Biochemist: The target is subunit IIA of the cellobiose-specific PTS transporter: MNPEEVQVAAFEIILNSGNGRTVIHEAFAAMREGNYEDAAQKLEEANDEILLAHQAQTRLLQEYAGGTEIKIEIIMVHAQDHLMTTMTLREVALEMLELYKKVG

The starting design is this 76-residue minibinder: SDDDDSDEDEEEKEEKKKKIKKEKKKMEKIIKKLAKKLEKAEEDGDDEDKKLTLFIFLSWAKPPLSFLDRQEKRLQ

Predicted structure:
Amino acid sequence: MNPEEVQVAAFEIILNSGNGRTVIHEAFAAMREGNYEDAAQKLEEANDEILLAHQAQTRLLQEYAGGTEIKIEIIMVHAQDHLMTTMTLREVALEMLELYKKVG
Amino acid sequence: SDDDDSDEDEEEKEEKKKKIKKEKKKMEKIIKKLAKKLEKAEEDGDDEDKKLTLFIFLSWAKPPLSFLDRQEKRLQ
């Protein structure tokens, strides 16, 4: 892959992960308001965004595993931070939703 | 409990499960291939930069597989 193609893939991961993170925070807000069904729906919407980011990462990994020369760029590391932290945040949010249901 | 919306949700759920299973299989192949490349690079005495790059890409591939596995289980 040329550097521009790597940068596009990384930005796609960052964009979709960021969209997912925004929706997760909306889910937390819904939890605080007692709107648990809305929170659950927002966490499903966030999952769709995370899957888009994952698919962009998968294309990059397939290229590398297939023998394409790819050098690690700082933007790729940044993209991994976005993807991994958003995935983790959603899983924590799912647990928090169950806790809110019990204490509410 | 047996309304039309419930039946449509089950069909959509099954389609999503199939899609996730395909993505899991794809990621499993990538991980297996990267792991073999790293093992061969270690046996061949390749330079440390090449081995580190393979290790990094391998480490980036594993968490998405775990994520997909948890998504598949949630749909059961």

How does it sit?

Structural biologist: Two binder helices lie against a mostly helical target surface. The first brings M27, I30 and L34 to the stretch around target L61 and Y64. The second sets F57 and W60 on hydrophobic side chains and ends near target R90 and E91. All structures and binding outcomes here are computed from modeled interfaces, not measured.

Biochemist: Binder L34 rests on target Y64 and A65. Is the L34V variant a stronger binder or a weaker one?

Structural biologist: A much weaker one, by prediction. Valine touches both residues too, but being shorter and branched near the backbone, it probably fits less snugly and suits the helix less.

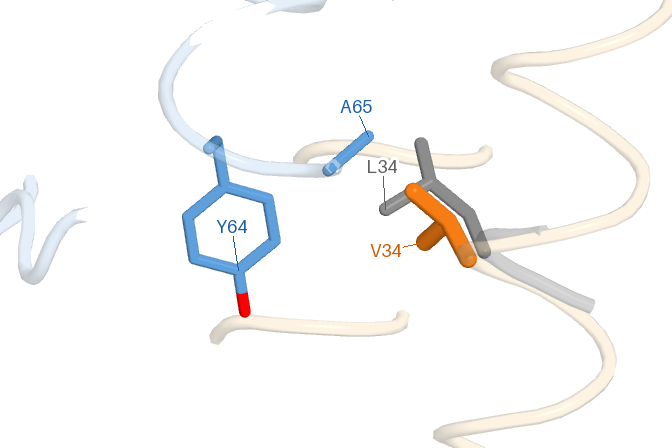
L34V beside target Y64 and A65, with the old side chain gray, the new one orange and target residues blue. The close-ups each come from a single predicted structure, whose polar contacts are dashed; the text follows the consensus of the predictions, so the two can differ.

Biochemist: Binder T53 lies against target Y64 and I72. Is T53S likely to make the binder stickier?

Structural biologist: Yes, likely stickier, so it carries forward. Serine only grazes those residues. Losing a methyl group may let its neighbors settle better.

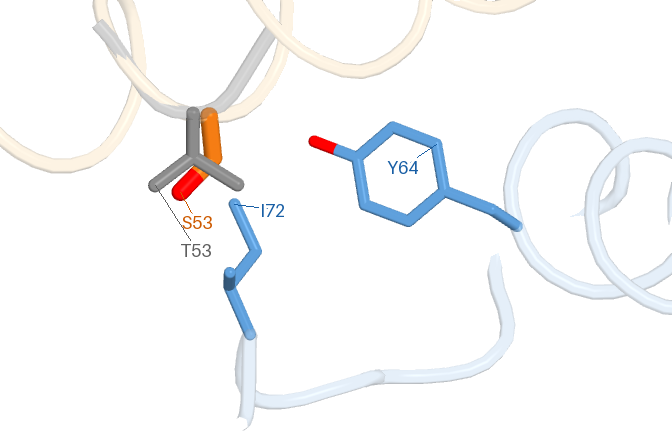
T53S with target Y64 and I72.

Biochemist: Binder L54 packs against target Y64 and makes a backbone hydrogen bond to it. Is L54T deleterious?

Structural biologist: No, it is predicted to be advantageous, and it stays. Threonine keeps both contacts and adds a hydrogen bond to that tyrosine, while binder K37 moves from the backbone of target A65 to that of Y64. A small polar side chain seems to suit this spot.

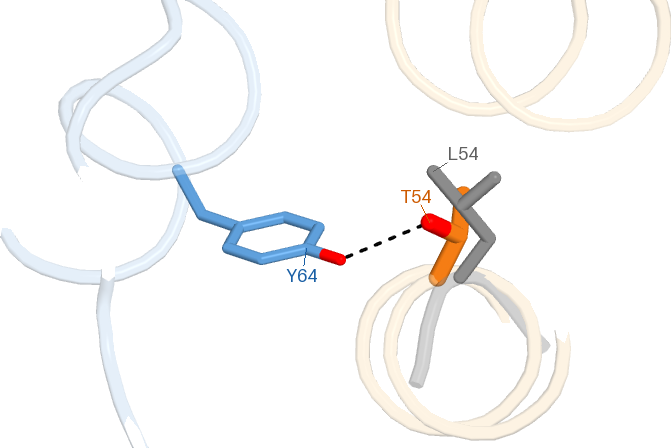
L54T with target Y64.

Biochemist: Binder R74 forms salt bridges with target E91 and E95 and leans on L94. How does R74Y change binding?

Structural biologist: It sharply erodes predicted binding. Tyrosine still meets target L94 but cannot pair charges with the glutamates, the likely cause.

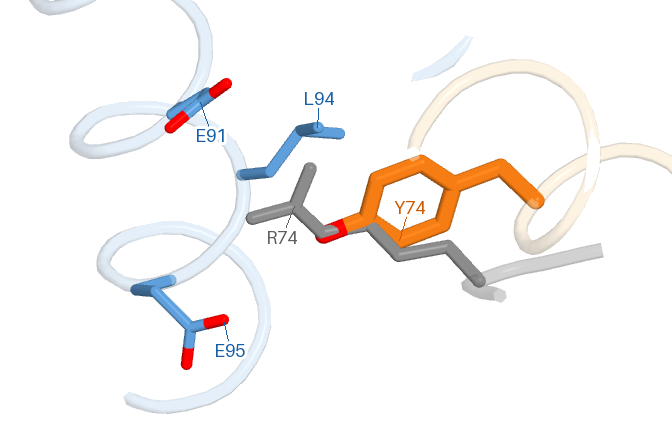
R74Y with target E91, L94 and E95.

Biochemist: Binder K37 lies on target Y64 and hydrogen-bonds to its backbone. Would K37D make a poorer binder?

Structural biologist: Yes, a poorer one in the model. Aspartate merely brushes target A65, presumably because it is too short and cannot donate a hydrogen bond to a backbone carbonyl.

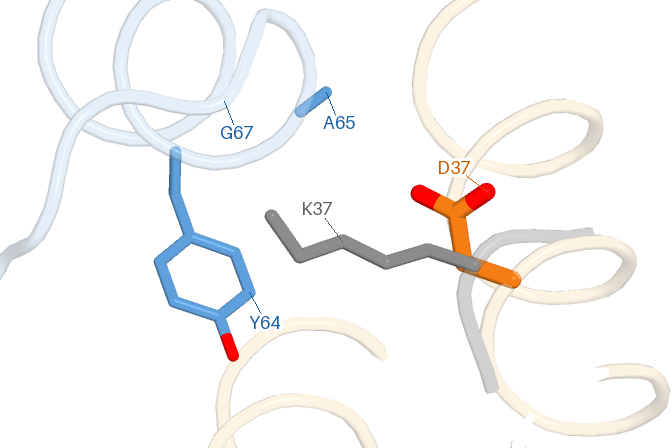
K37D with target Y64, A65 and G67.

Biochemist: Binder D3, in a loop, has no lasting target contact. What happens with D3A?

Structural biologist: Predicted binding stays level. Alanine finds no partner either, so we keep aspartate.

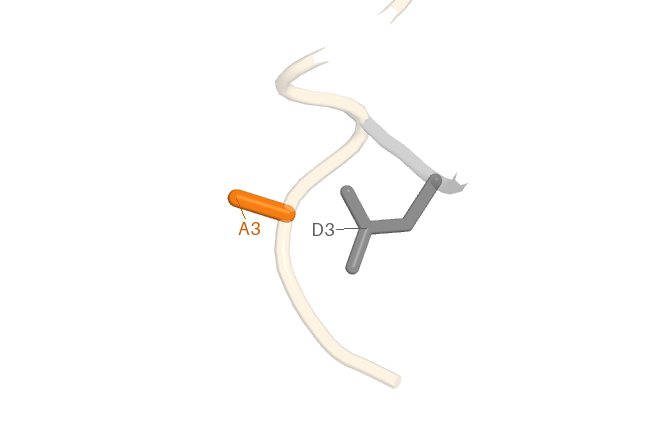
D3A, with the old binder overlaid on the new pose and no target residue nearby.

Biochemist: Binder F67 sits on target M87 and E91, and binder Q71 hydrogen-bonds to target N47. Is F67Y+Q71E stronger or weaker than the best design so far?

Structural biologist: Stronger, by prediction, and both carry forward. Tyrosine keeps the packing, adds target I50, and hydrogen-bonds to target N47 and R90. Glutamate forms a salt bridge with R90, despite approaching the like charge of target E44. Both plausibly suit this mixed polar and hydrophobic patch, but their contributions cannot be separated.

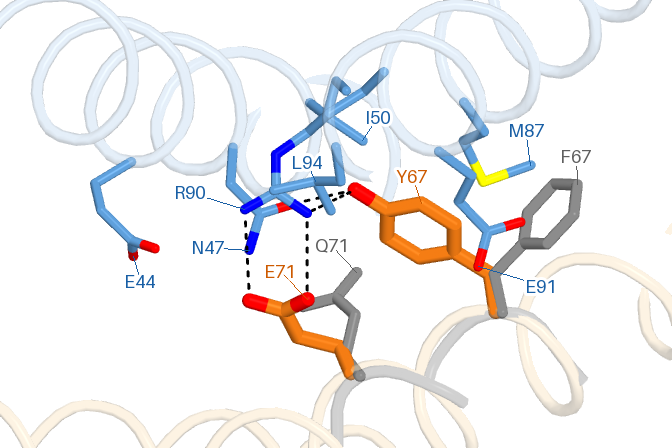
F67Y+Q71E with target E44, N47, I50, M87, R90 and E91.

Biochemist: Binder D4 is a loop residue without a steady partner. Is D4I likely to add stickiness?

Structural biologist: No, binding is likely unchanged. Isoleucine finds nothing on the target to pack against, so it is left out.

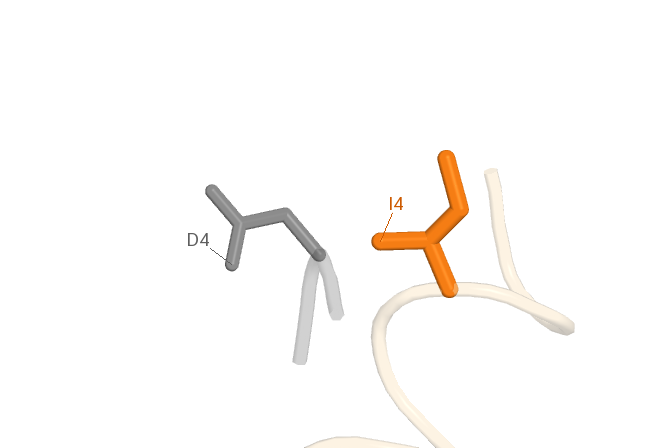
D4I, with the old binder overlaid on the new pose and no target residue in range.

Biochemist: Binder D2 also stays clear of the target. Is D2N deleterious?

Structural biologist: No, it is predicted to be neutral and is not kept. Asparagine stays clear too, so the charge here seems unimportant.

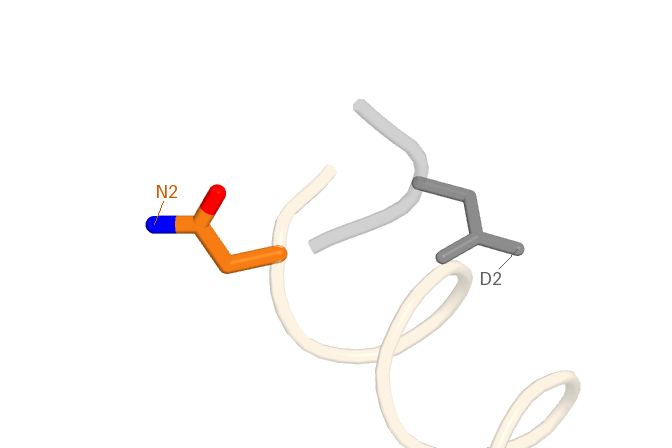
D2N, with the old binder overlaid on the new pose and no target residue close by.

Biochemist: Binder F57 touches target L61, Y64, I70, I72 and M76. What does F57I do to binding?

Structural biologist: It erodes modeled binding. Isoleucine holds no steady contact, and binder K37 and T54 lose their backbone hydrogen bonds with target Y64. The broad ring probably anchors this whole region.

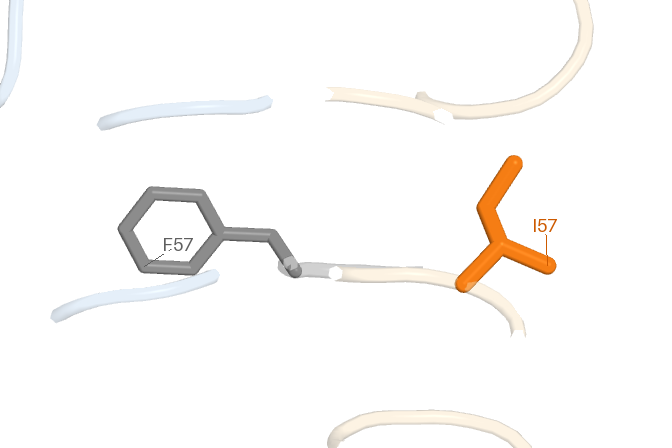
F57I, with the old binder overlaid on the new pose and no target residue near enough to draw.

Biochemist: Binder D3 still has no steady contact. Would D3A make the best design so far a poorer binder?

Structural biologist: No, it is predicted to be about as good as before. Alanine again stays off the target and is set aside.

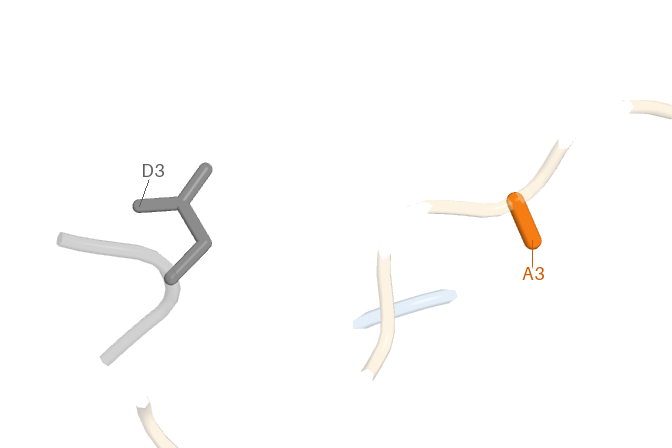
D3A, with the old binder overlaid on the new pose and no target residue in range.

Biochemist: Binder K26 just skims target T58 and Q62. What happens with K26Q?

Structural biologist: Binding is expected to stay level, so lysine remains. Glutamine packs against target T58 and hydrogen-bonds to Q62, while binder E23 stops packing against target H54. The gains and loss may cancel.

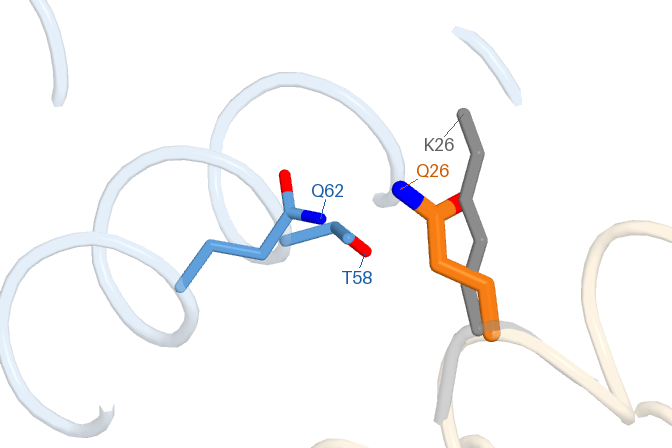
K26Q with target T58 and Q62.

Biochemist: Binder P64 rests on target M84, and binder L68 on target H54. Is P64R+L68H stronger or weaker?

Structural biologist: Neither; it is predicted to bind equivalently and is not adopted. Arginine hydrogen-bonds to target Q57, T58 and the backbone of H54, while histidine hardly reaches H54. Binder I20 and E23 lose contacts, perhaps offsetting the new bonds.

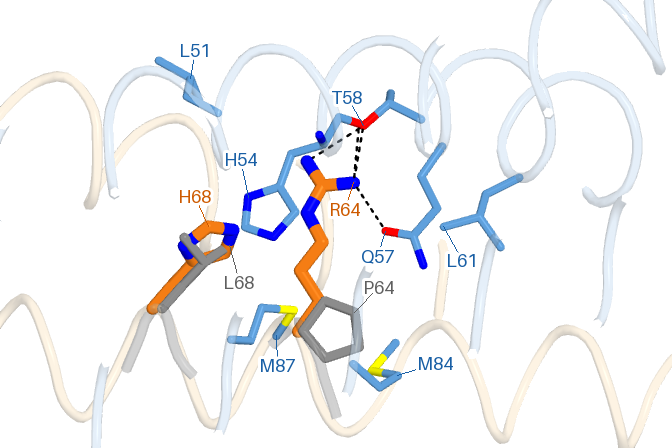
P64R+L68H with target H54, Q57, T58 and M84.

Biochemist: Binder P64 meets target M84, while binder Y67 bonds to target N47 and R90 and covers I50, M87 and E91. Is P64H+Y67E likely to be stickier?

Structural biologist: No, likely less sticky, so both are dropped. Histidine hydrogen-bonds to target H54 and packs against Q57, L83 and M87. Glutamate keeps M87 but loses tyrosine's hydrogen bonds and brings negative charge beside target E91. That may be the cost, though neither mutation appears alone.

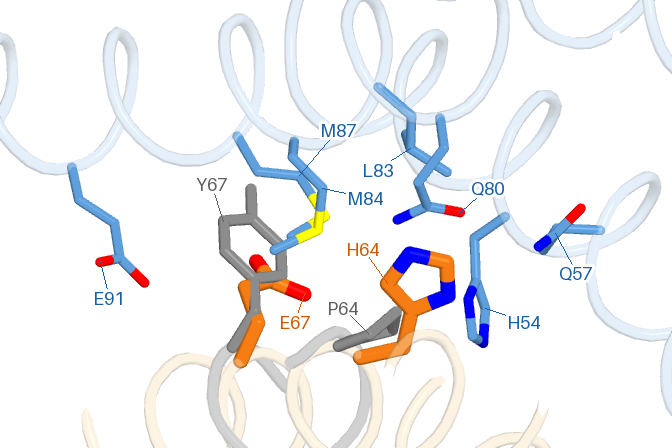
P64H+Y67E with target H54, Q57, L83, M87 and E91.

Biochemist: Binder D7, in the first helix, has no regular target contact. Is D7I deleterious?

Structural biologist: No, it is neutral in the model. Isoleucine also lies outside the interface, and aspartate stays.

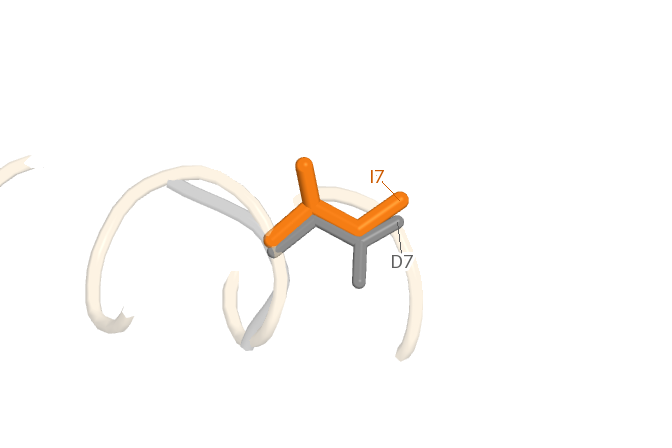
D7I, with no target residue close enough to draw.

Biochemist: Binder S53 lightly touches target Y64 and I72. How does restoring threonine with S53T change binding?

Structural biologist: It erodes predicted binding. Threonine now hydrogen-bonds to target Y64, but binder K37 and T54 lose their own bonds to it. The extra methyl probably disturbs that arrangement, consistent with the earlier preference for serine.

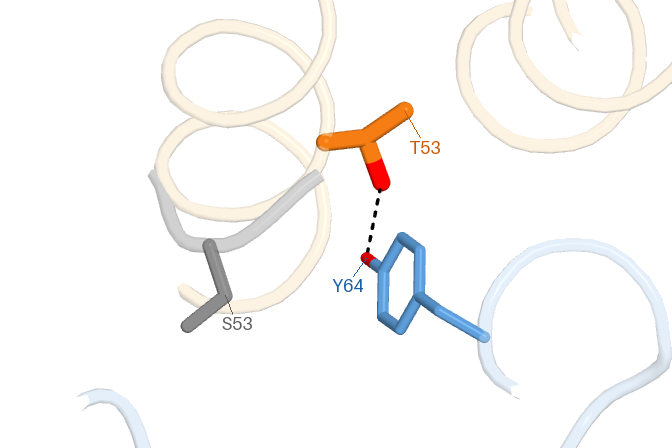
S53T near target Y64, with the old binder overlaid on the new pose.

Biochemist: Binder S59, in the second helix, has no steady partner. Would S59F make a poorer binder?

Structural biologist: No, about as good as before, by prediction. Even the large ring makes no lasting target contact, so serine stays.

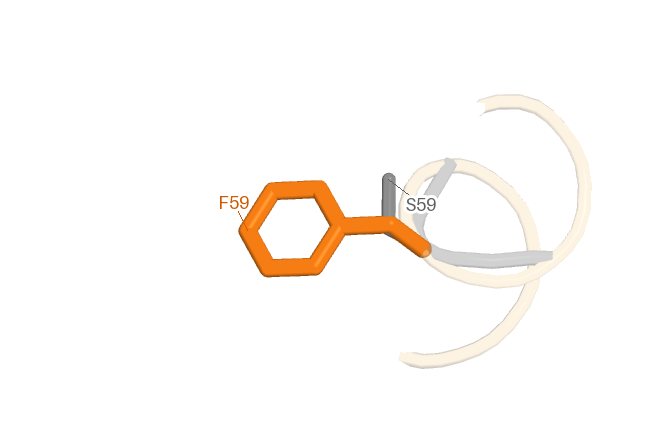
S59F, with no target residue close enough to draw.

Biochemist: Which design comes out best overall?

Structural biologist: T53S+L54T+F67Y+Q71E, which has a confidently modeled interface and is predicted to bind far better than the start: SDDDDSDEDEEEKEEKKKKIKKEKKKMEKIIKKLAKKLEKAEEDGDDEDKKLSTFIFLSWAKPPLSYLDREEKRLQ

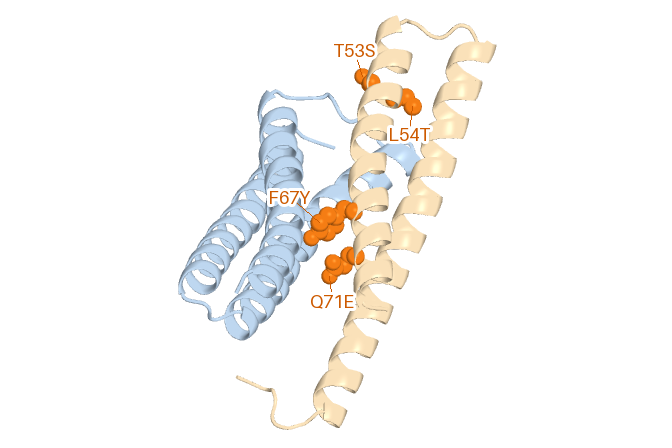
The final complex, with the target pale blue, the binder pale orange and side chains that differ from the start as orange spheres.

Biochemist: So what does this target want from a binder?

Structural biologist: The predictions favor close hydrophobic packing around target L61 and Y64, with leucine at binder position 34 and a broad aromatic ring at 57. Binder M27, I30 and W60 add packing, though they are never varied. Beside target Y64, the models prefer serine at binder 53, threonine at 54 and a long hydrogen-bond donor such as lysine at 37.

Near target R90 and E91, they favor binder Y67 and E71 together, plus a positive side chain at 74 within reach of target glutamates.

They argue against shrinking binder 34 or 57, restoring threonine at 53, putting aspartate at 37 or removing the charge at 74, and possibly against an acid at 67. The mutations at binder 2, 3, 4, 7 and 59, off the interface, bring no predicted gain, and extra hydrogen bonds need not help when existing contacts are lost.